The target was a DUF29 family protein from Cyanobacteriota, or possibly one domain of it: MSPTMMRQFWSLVEGIRANIPVALDDNSLEQWLLRQLRSEQALNYRETAIFSNYIHSRLPLIRELVQEC

The starting binder was a nanobody of 125 residues: QVQLQESGGGLVQAGGSLRLSCTTSGFTSSRYTMSWFRQAPGEEREFVGAIQWIEGSTDYADSVEGRFTISRDNAKNTFYLQMNSLKTEDTAVYYCARIDGYTSDFERPDEYDVWGQGTQVTVSS

This is the structural model for those sequences.
Amino acid sequence: MSPTMMRQFWSLVEGIRANIPVALDDNSLEQWLLRQLRSEQALNYRETAIFSNYIHSRLPLIRELVQEC
Amino acid sequence: QVQLQESGGGLVQAGGSLRLSCTTSGFTSSRYTMSWFRQAPGEEREFVGAIQWIEGSTDYADSVEGRFTISRDNAKNTFYLQMNSLKTEDTAVYYCARIDGYTSDFERPDEYDVWGQGTQVTVSS
Repeated sequence: MSPTMMRQFWSLVEGIRANIPVALDDNSLEQWLLRQLRSEQALNYRETAIFSNYIHSRLPLIRELVQEC
Repeated sequence: QVQLQESGGGLVQAGGSLRLSCTTSGFTSSRYTMSWFRQAPGEEREFVGAIQWIEGSTDYADSVEGRFTISRDNAKNTFYLQMNSLKTEDTAVYYCARIDGYTSDFERPDEYDVWGQGTQVTVSS
């Protein structure tokens, strides 16, 4: 996970924070977030793996950030 | 206790098509790398292609790109290898295999922890 990819992801999360569908189960929320990334850029096989792994590992943090509102 | 079972192998003429299936028991919505490998007599197992189970992204060996397609049917816990424009050099035992997670080393057979028993594909001239 490069610093550029991290910045892209967290910038996205911050911009859509209020709209993140927290009622979804983990797999559905991970796929929803991945779809938001794909709406901004094409992802190849390796990039998809990198973002999918990162979102999976960070999902508890993402849920906490949304709940702070 | 995941088990993999291949089916659909057989004898086919060059230029023909064949579809292999790999069915898994106990498969849930998990982030698995599912792959096809093949092994001709006296050779090492060769990577054919992979799919990210949840995301659906695929990657293929150069030797089969454009001819082979991997797909899945989540409702049946099955993924497929559609083989078109078959050549005699495609003759091999085909194996399906799994890694738990998405790794950059998905082309290496020693990264895989679950294997099927293999199905023979023979392409005649």

The site lay on the target's helices, from N27 to R38 and from Y45 to H56. The binder's CDR1 placed R31 against target S52, N53 and H56, its CDR2 gathered around target Q31, Y45 and T48, and its CDR3 ran from target Y45 to N53. Numbering is sequential along each chain and follows no antibody scheme.

Each mutant carried two swaps in the parent, the best binder up to that point. All structures and binding effects here, however plausible, were computed rather than measured.

With R31L and T58Y in place, predicted binding was far weaker than for the parent. Binder R31 had hydrogen-bonded to target S52 and N53, which a leucine side chain cannot do, while T58 had only grazed target Y45. The mutant could not be placed reliably, so blaming the lost arginine was an inference.

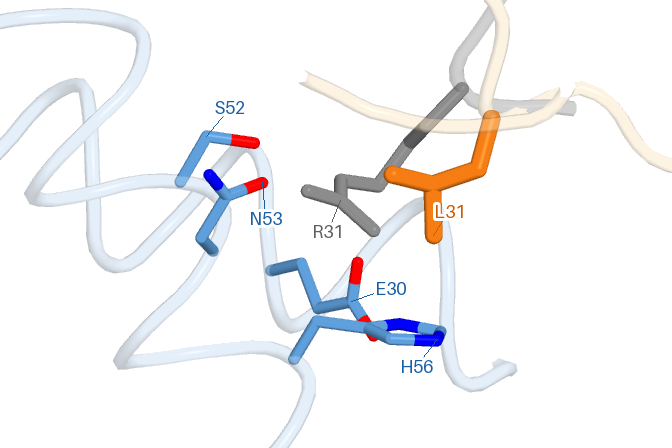
R31L laid onto the parent's pose, with the old side chain gray, the new one orange, and target E30, S52, N53 and H56 blue. These views use one predicted model apiece and draw its polar contacts as dashes; the text goes by what most predictions agree on, which may be fewer bonds.

What Q52V and T58K did, basically, was reduce predicted binding sharply. Binder Q52 had hydrogen-bonded to the backbone of target Y45 and rested against Y45 and T48. Valine is shorter and lacks the amide, and K58 added a charge at the edge of the site. No dependable structure emerged to show which mattered.

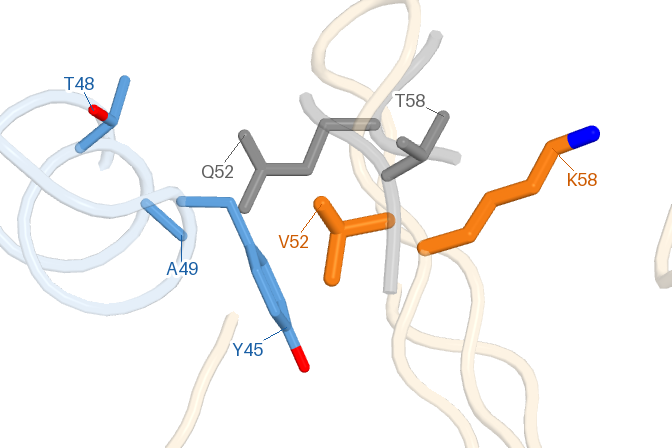
Q52V and T58K beside target Y45, T48 and A49.

It seemed that I54V and F106Y left predicted affinity higher. Binder V54 touched target Q31, as isoleucine had. Y106 kept the ring's packing against target Y45 and R46 and added a hydrogen bond to R46. The new hydroxyl was a plausible source of the gain, though neither swap was tested alone. Both were carried forward.

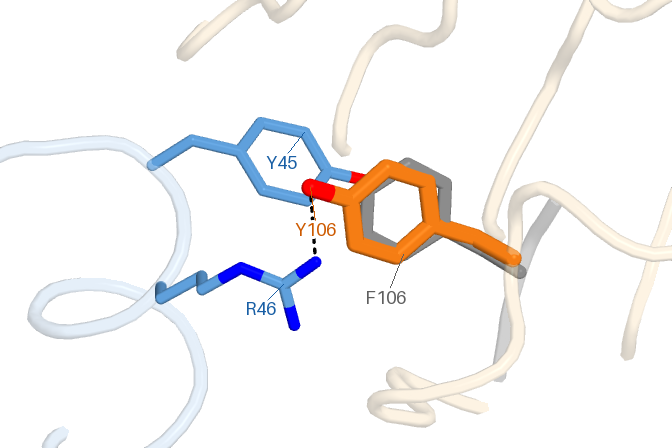
F106Y beside target Y45 and R46.

The E55L and E107Y mutant looked, in the model, like a far worse binder than the parent. Binder L55 still lay against target L34 and T48, and its backbone bonded to target R38, but the glutamate's hydrogen bonds to target Q31 and S52 were gone. Position 107 hardly met target R46 before or after, yet binder S104 and Y106 lost their hydrogen bonds to that arginine. New contacts elsewhere, including a salt bridge from binder R31 to target E30, apparently did not compensate.

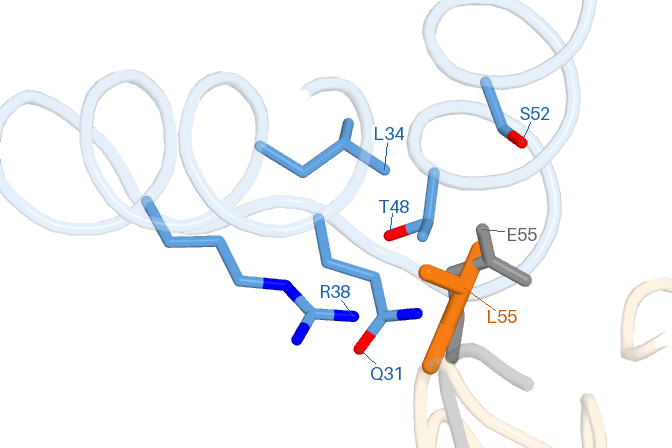
E55L among target Q31, L34, R38, T48 and S52.

Applied to the parent, E55D and Y102M strongly favored predicted binding. The shorter acid at binder 55 gave up the glutamate's contacts and formed a salt bridge with target R38. M102 preserved the tyrosine's packing against target A49 and S52 and its backbone hydrogen bond to N53. In CDR1, S30 gained a hydrogen bond to target N27, and R31 traded its bond to target N53 for a salt bridge with target E30. Better charge pairing probably helped, although methionine may have contributed too. This mutant became the parent.

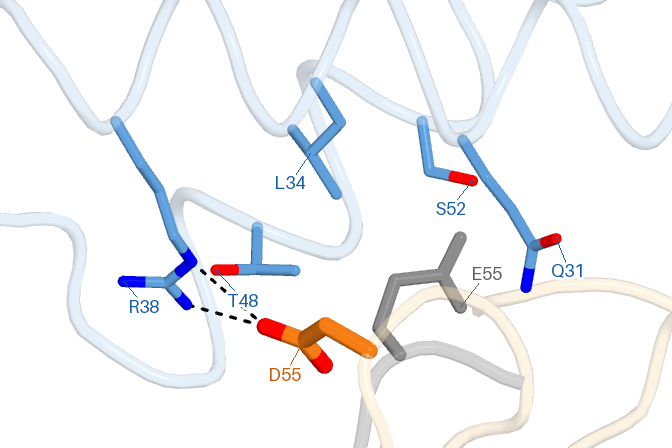
E55D among target Q31, L34, R38, T48 and S52.

When Q52F and V54N were modeled, the complex was greatly destabilized. Phenylalanine removed the binder amide that had bonded to the backbone of target Y45. Asparagine put a polar group where V54 had nestled against target L34 and S52. Either could have hurt, and the mutant's position on the target was uncertain.

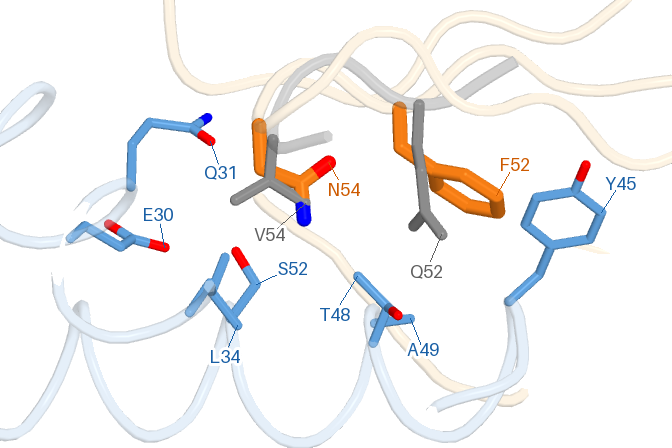
Q52F and V54N with target Q31, L34, Y45, T48 and S52.

With S57V and E107Y in place, binding was expected to be much weaker. Binder S57 had only brushed target Y45 and T48, but in this parent E107 formed a salt bridge with target R46, which neutral tyrosine could not replace. Without a trustworthy pose, that explanation stayed tentative.

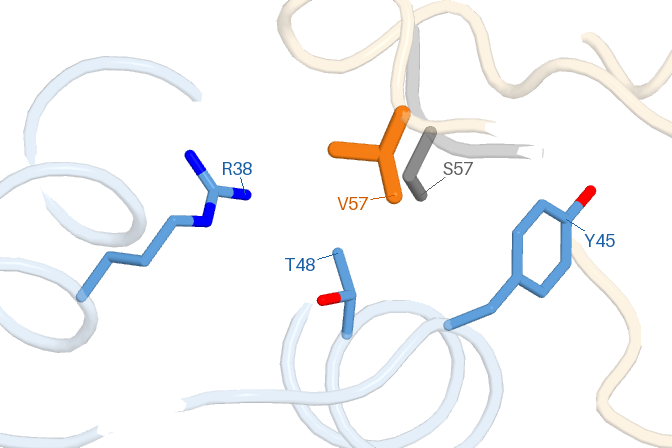
S57V near target R38, Y45 and T48.

What D59Y and T103N did was reduce computed binding. Binder Y59 leaned on target Y45 as aspartate had, and N103 hydrogen-bonded to Y45 where threonine had scarcely reached it. However, binder A50 and Q52 lost their packing and hydrogen bond to Y45, respectively, and S30 let go of target N27. The new contacts seemed to come at the cost of more useful ones.

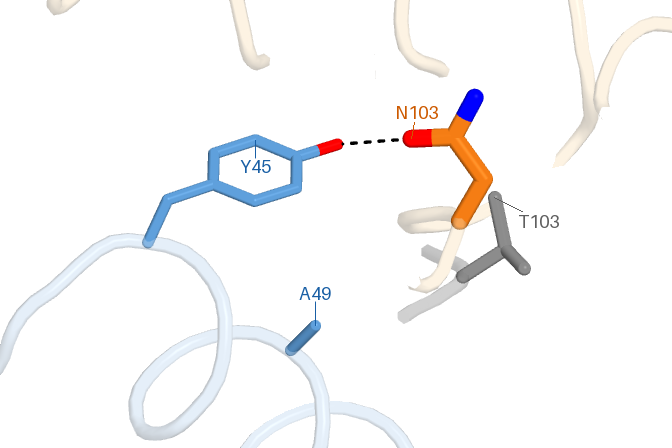
T103N beside target Y45 and A49.

S30K and Q52L appeared to leave predicted affinity far lower. Binder K30 lost the serine's hydrogen bond to target N27. L52 still fitted against target Y45, T48 and A49 but could not bond to the Y45 backbone. This suggested that packing alone was not enough at 52, although the loss at 30 could also explain the drop.

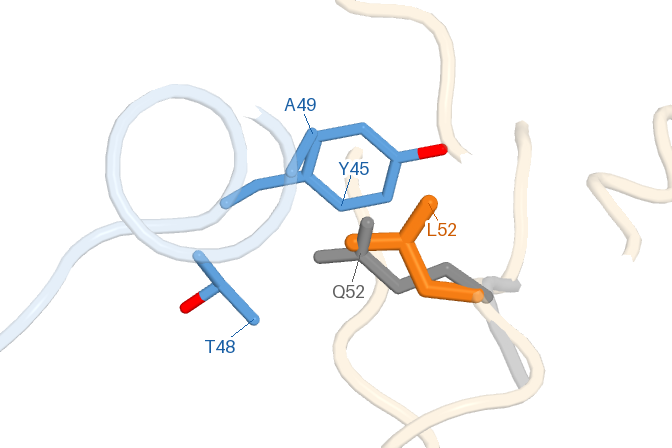
Q52L beside target Y45, T48 and A49.

The D59W and M102T mutant looked like a much poorer binder in the prediction. Binder W59 stayed against target Y45, while A50 lost that contact, as it had alongside D59Y. The short, branched T102 kept its contacts with target A49 and N53 but no longer reached S52. Crowding at 59 and thinner packing at 102 were both plausible causes.

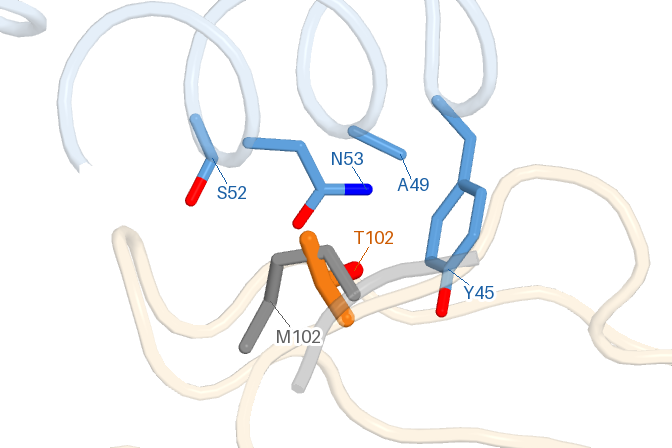
M102T with target Y45, A49, S52 and N53.

Applied to the parent, D55E and S57V heavily disfavored modeled binding. Restoring glutamate at binder 55 broke the salt bridge with target R38 and left only a glancing contact with target Q31. V57 gained packing against target Y45 and T48, while V54 lost its backbone bond to target Q31. The acid's length seemed to matter, but S57V had also appeared in an earlier weakened mutant and could have shared the blame.

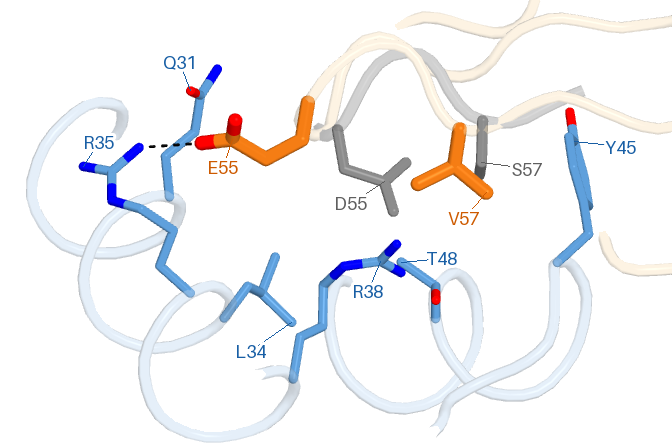
D55E and S57V with target Q31, R38, Y45 and T48.

When R31G and E107D were modeled, the complex was severely destabilized, and no convincing arrangement was found. Glycine removed the binder side chain that had paired with target E30, hydrogen-bonded to target S52 and lain against N27 and H56. D107 kept its charge but may have been too short to reach target R46.

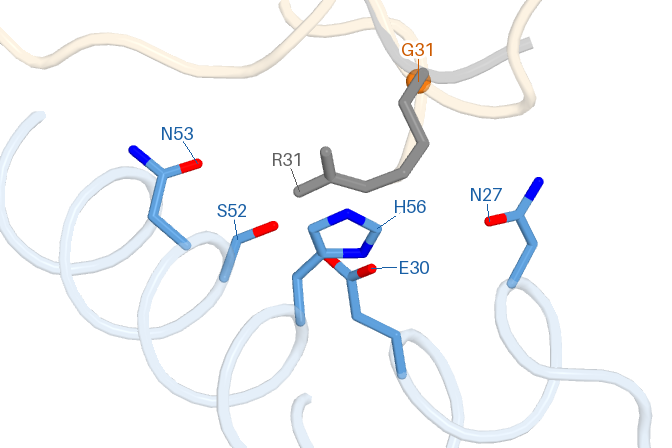
R31G laid onto the parent's pose, with target N27, E30, S52, N53 and H56.

With S30F and S104A in place, computed binding was far weaker. Binder F30 touched target N27 but lost the hydrogen bond to it, and neighboring R31 rearranged its contacts. A104 kept the backbone bond to target R46 and added contact with target I50, so the disturbance in CDR1 seemed the likelier cause.

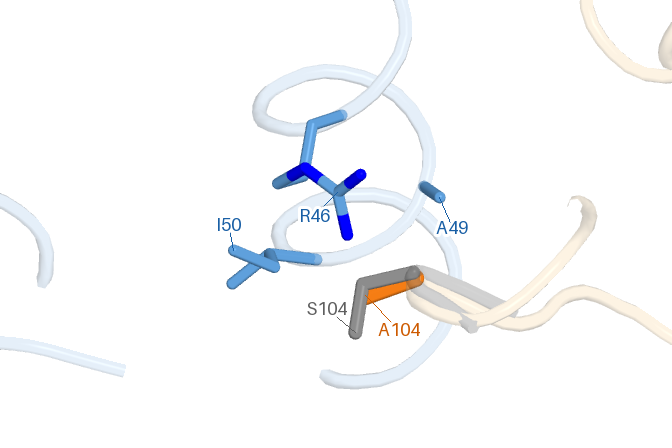
S104A near target R46, A49 and I50.

The effect of M102H and Y106M was to reduce predicted binding. Like threonine before it, binder H102 retained target A49 and N53 but lost contact with S52. M106 still lay along target Y45 and R46, though a flexible chain may have covered them less well than a flat ring.

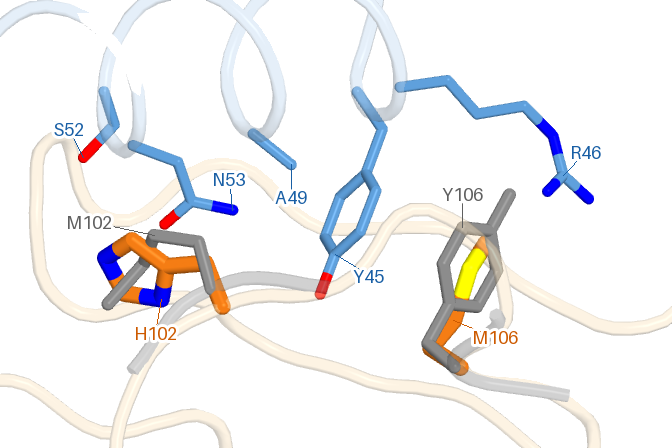
M102H and Y106M with target Y45, R46, A49, S52 and N53.

It seemed that I51V and S104Y left modeled affinity lower. Binder 51 remained only marginally in touch with target Y45, while Y104 kept the backbone bond to target R46 and gained packing against target I50. The contacts did not explain the decline.

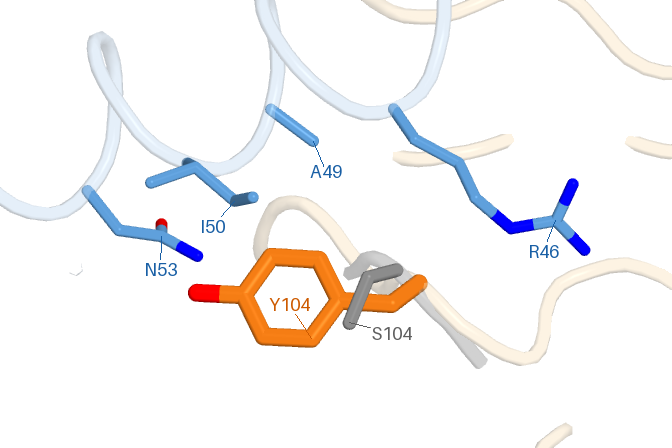
S104Y near target R46, A49, I50 and N53.

The R31K and S57Y mutant was predicted to be a far worse binder than the parent. Lysine kept the charge at binder 31 but lacked the broad guanidinium group suited to engaging target E30 and S52 together. Tyrosine added bulk at binder 57, close to target Y45 and T48. The modeled complex was too uncertain to separate these effects.

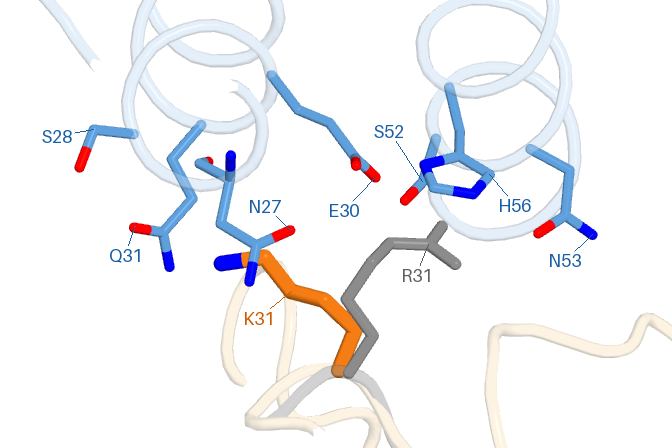
R31K laid onto the parent's pose, with target N27, E30, S52 and H56.

The best design overall carried I54V, E55D, Y102M and F106Y, had a confidently modeled interface, and was predicted to bind far better than the start: QVQLQESGGGLVQAGGSLRLSCTTSGFTSSRYTMSWFRQAPGEEREFVGAIQWVDGSTDYADSVEGRFTISRDNAKNTFYLQMNSLKTEDTAVYYCARIDGMTSDYERPDEYDVWGQGTQVTVSS

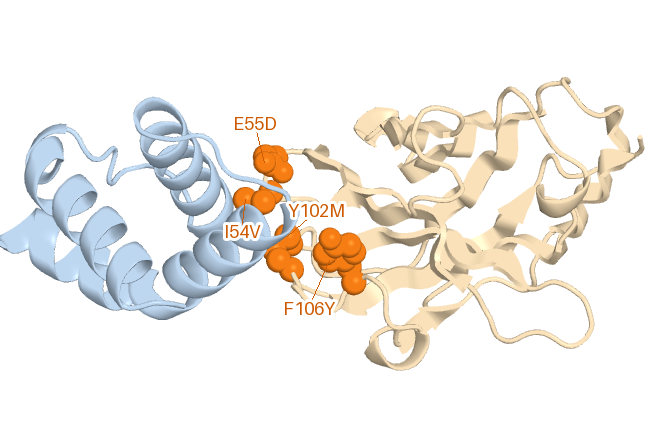
The whole final complex, with the target pale blue, the binder pale orange and the side chains that differ from the start as orange spheres.

Against this target, the predictions favored a binder that met each charge at the site with an opposite one of suitable reach: R31 for target E30, D55 for target R38 and E107 for target R46. They favored hydrogen-bonding side chains at binder 30 and 52, serine for target N27 and glutamine for the backbone of target Y45. For packing, they favored binder A50, D59 and Y106 around target Y45, W53 against target N27, E30 and Q31, a small nonpolar V54 against target L34, and M102 spanning target A49 and S52. The backbones of binder 102 and 104 anchored CDR3 to target N53 and R46.

The predictions disfavored every mutant that replaced binder S30, R31, Q52 or E107, or put a large aromatic residue at 57, 59 or 104. Because the swaps came in pairs, these preferences remained inferences, but added bulk and extra packing repeatedly failed to make up for lost polar contacts in the models.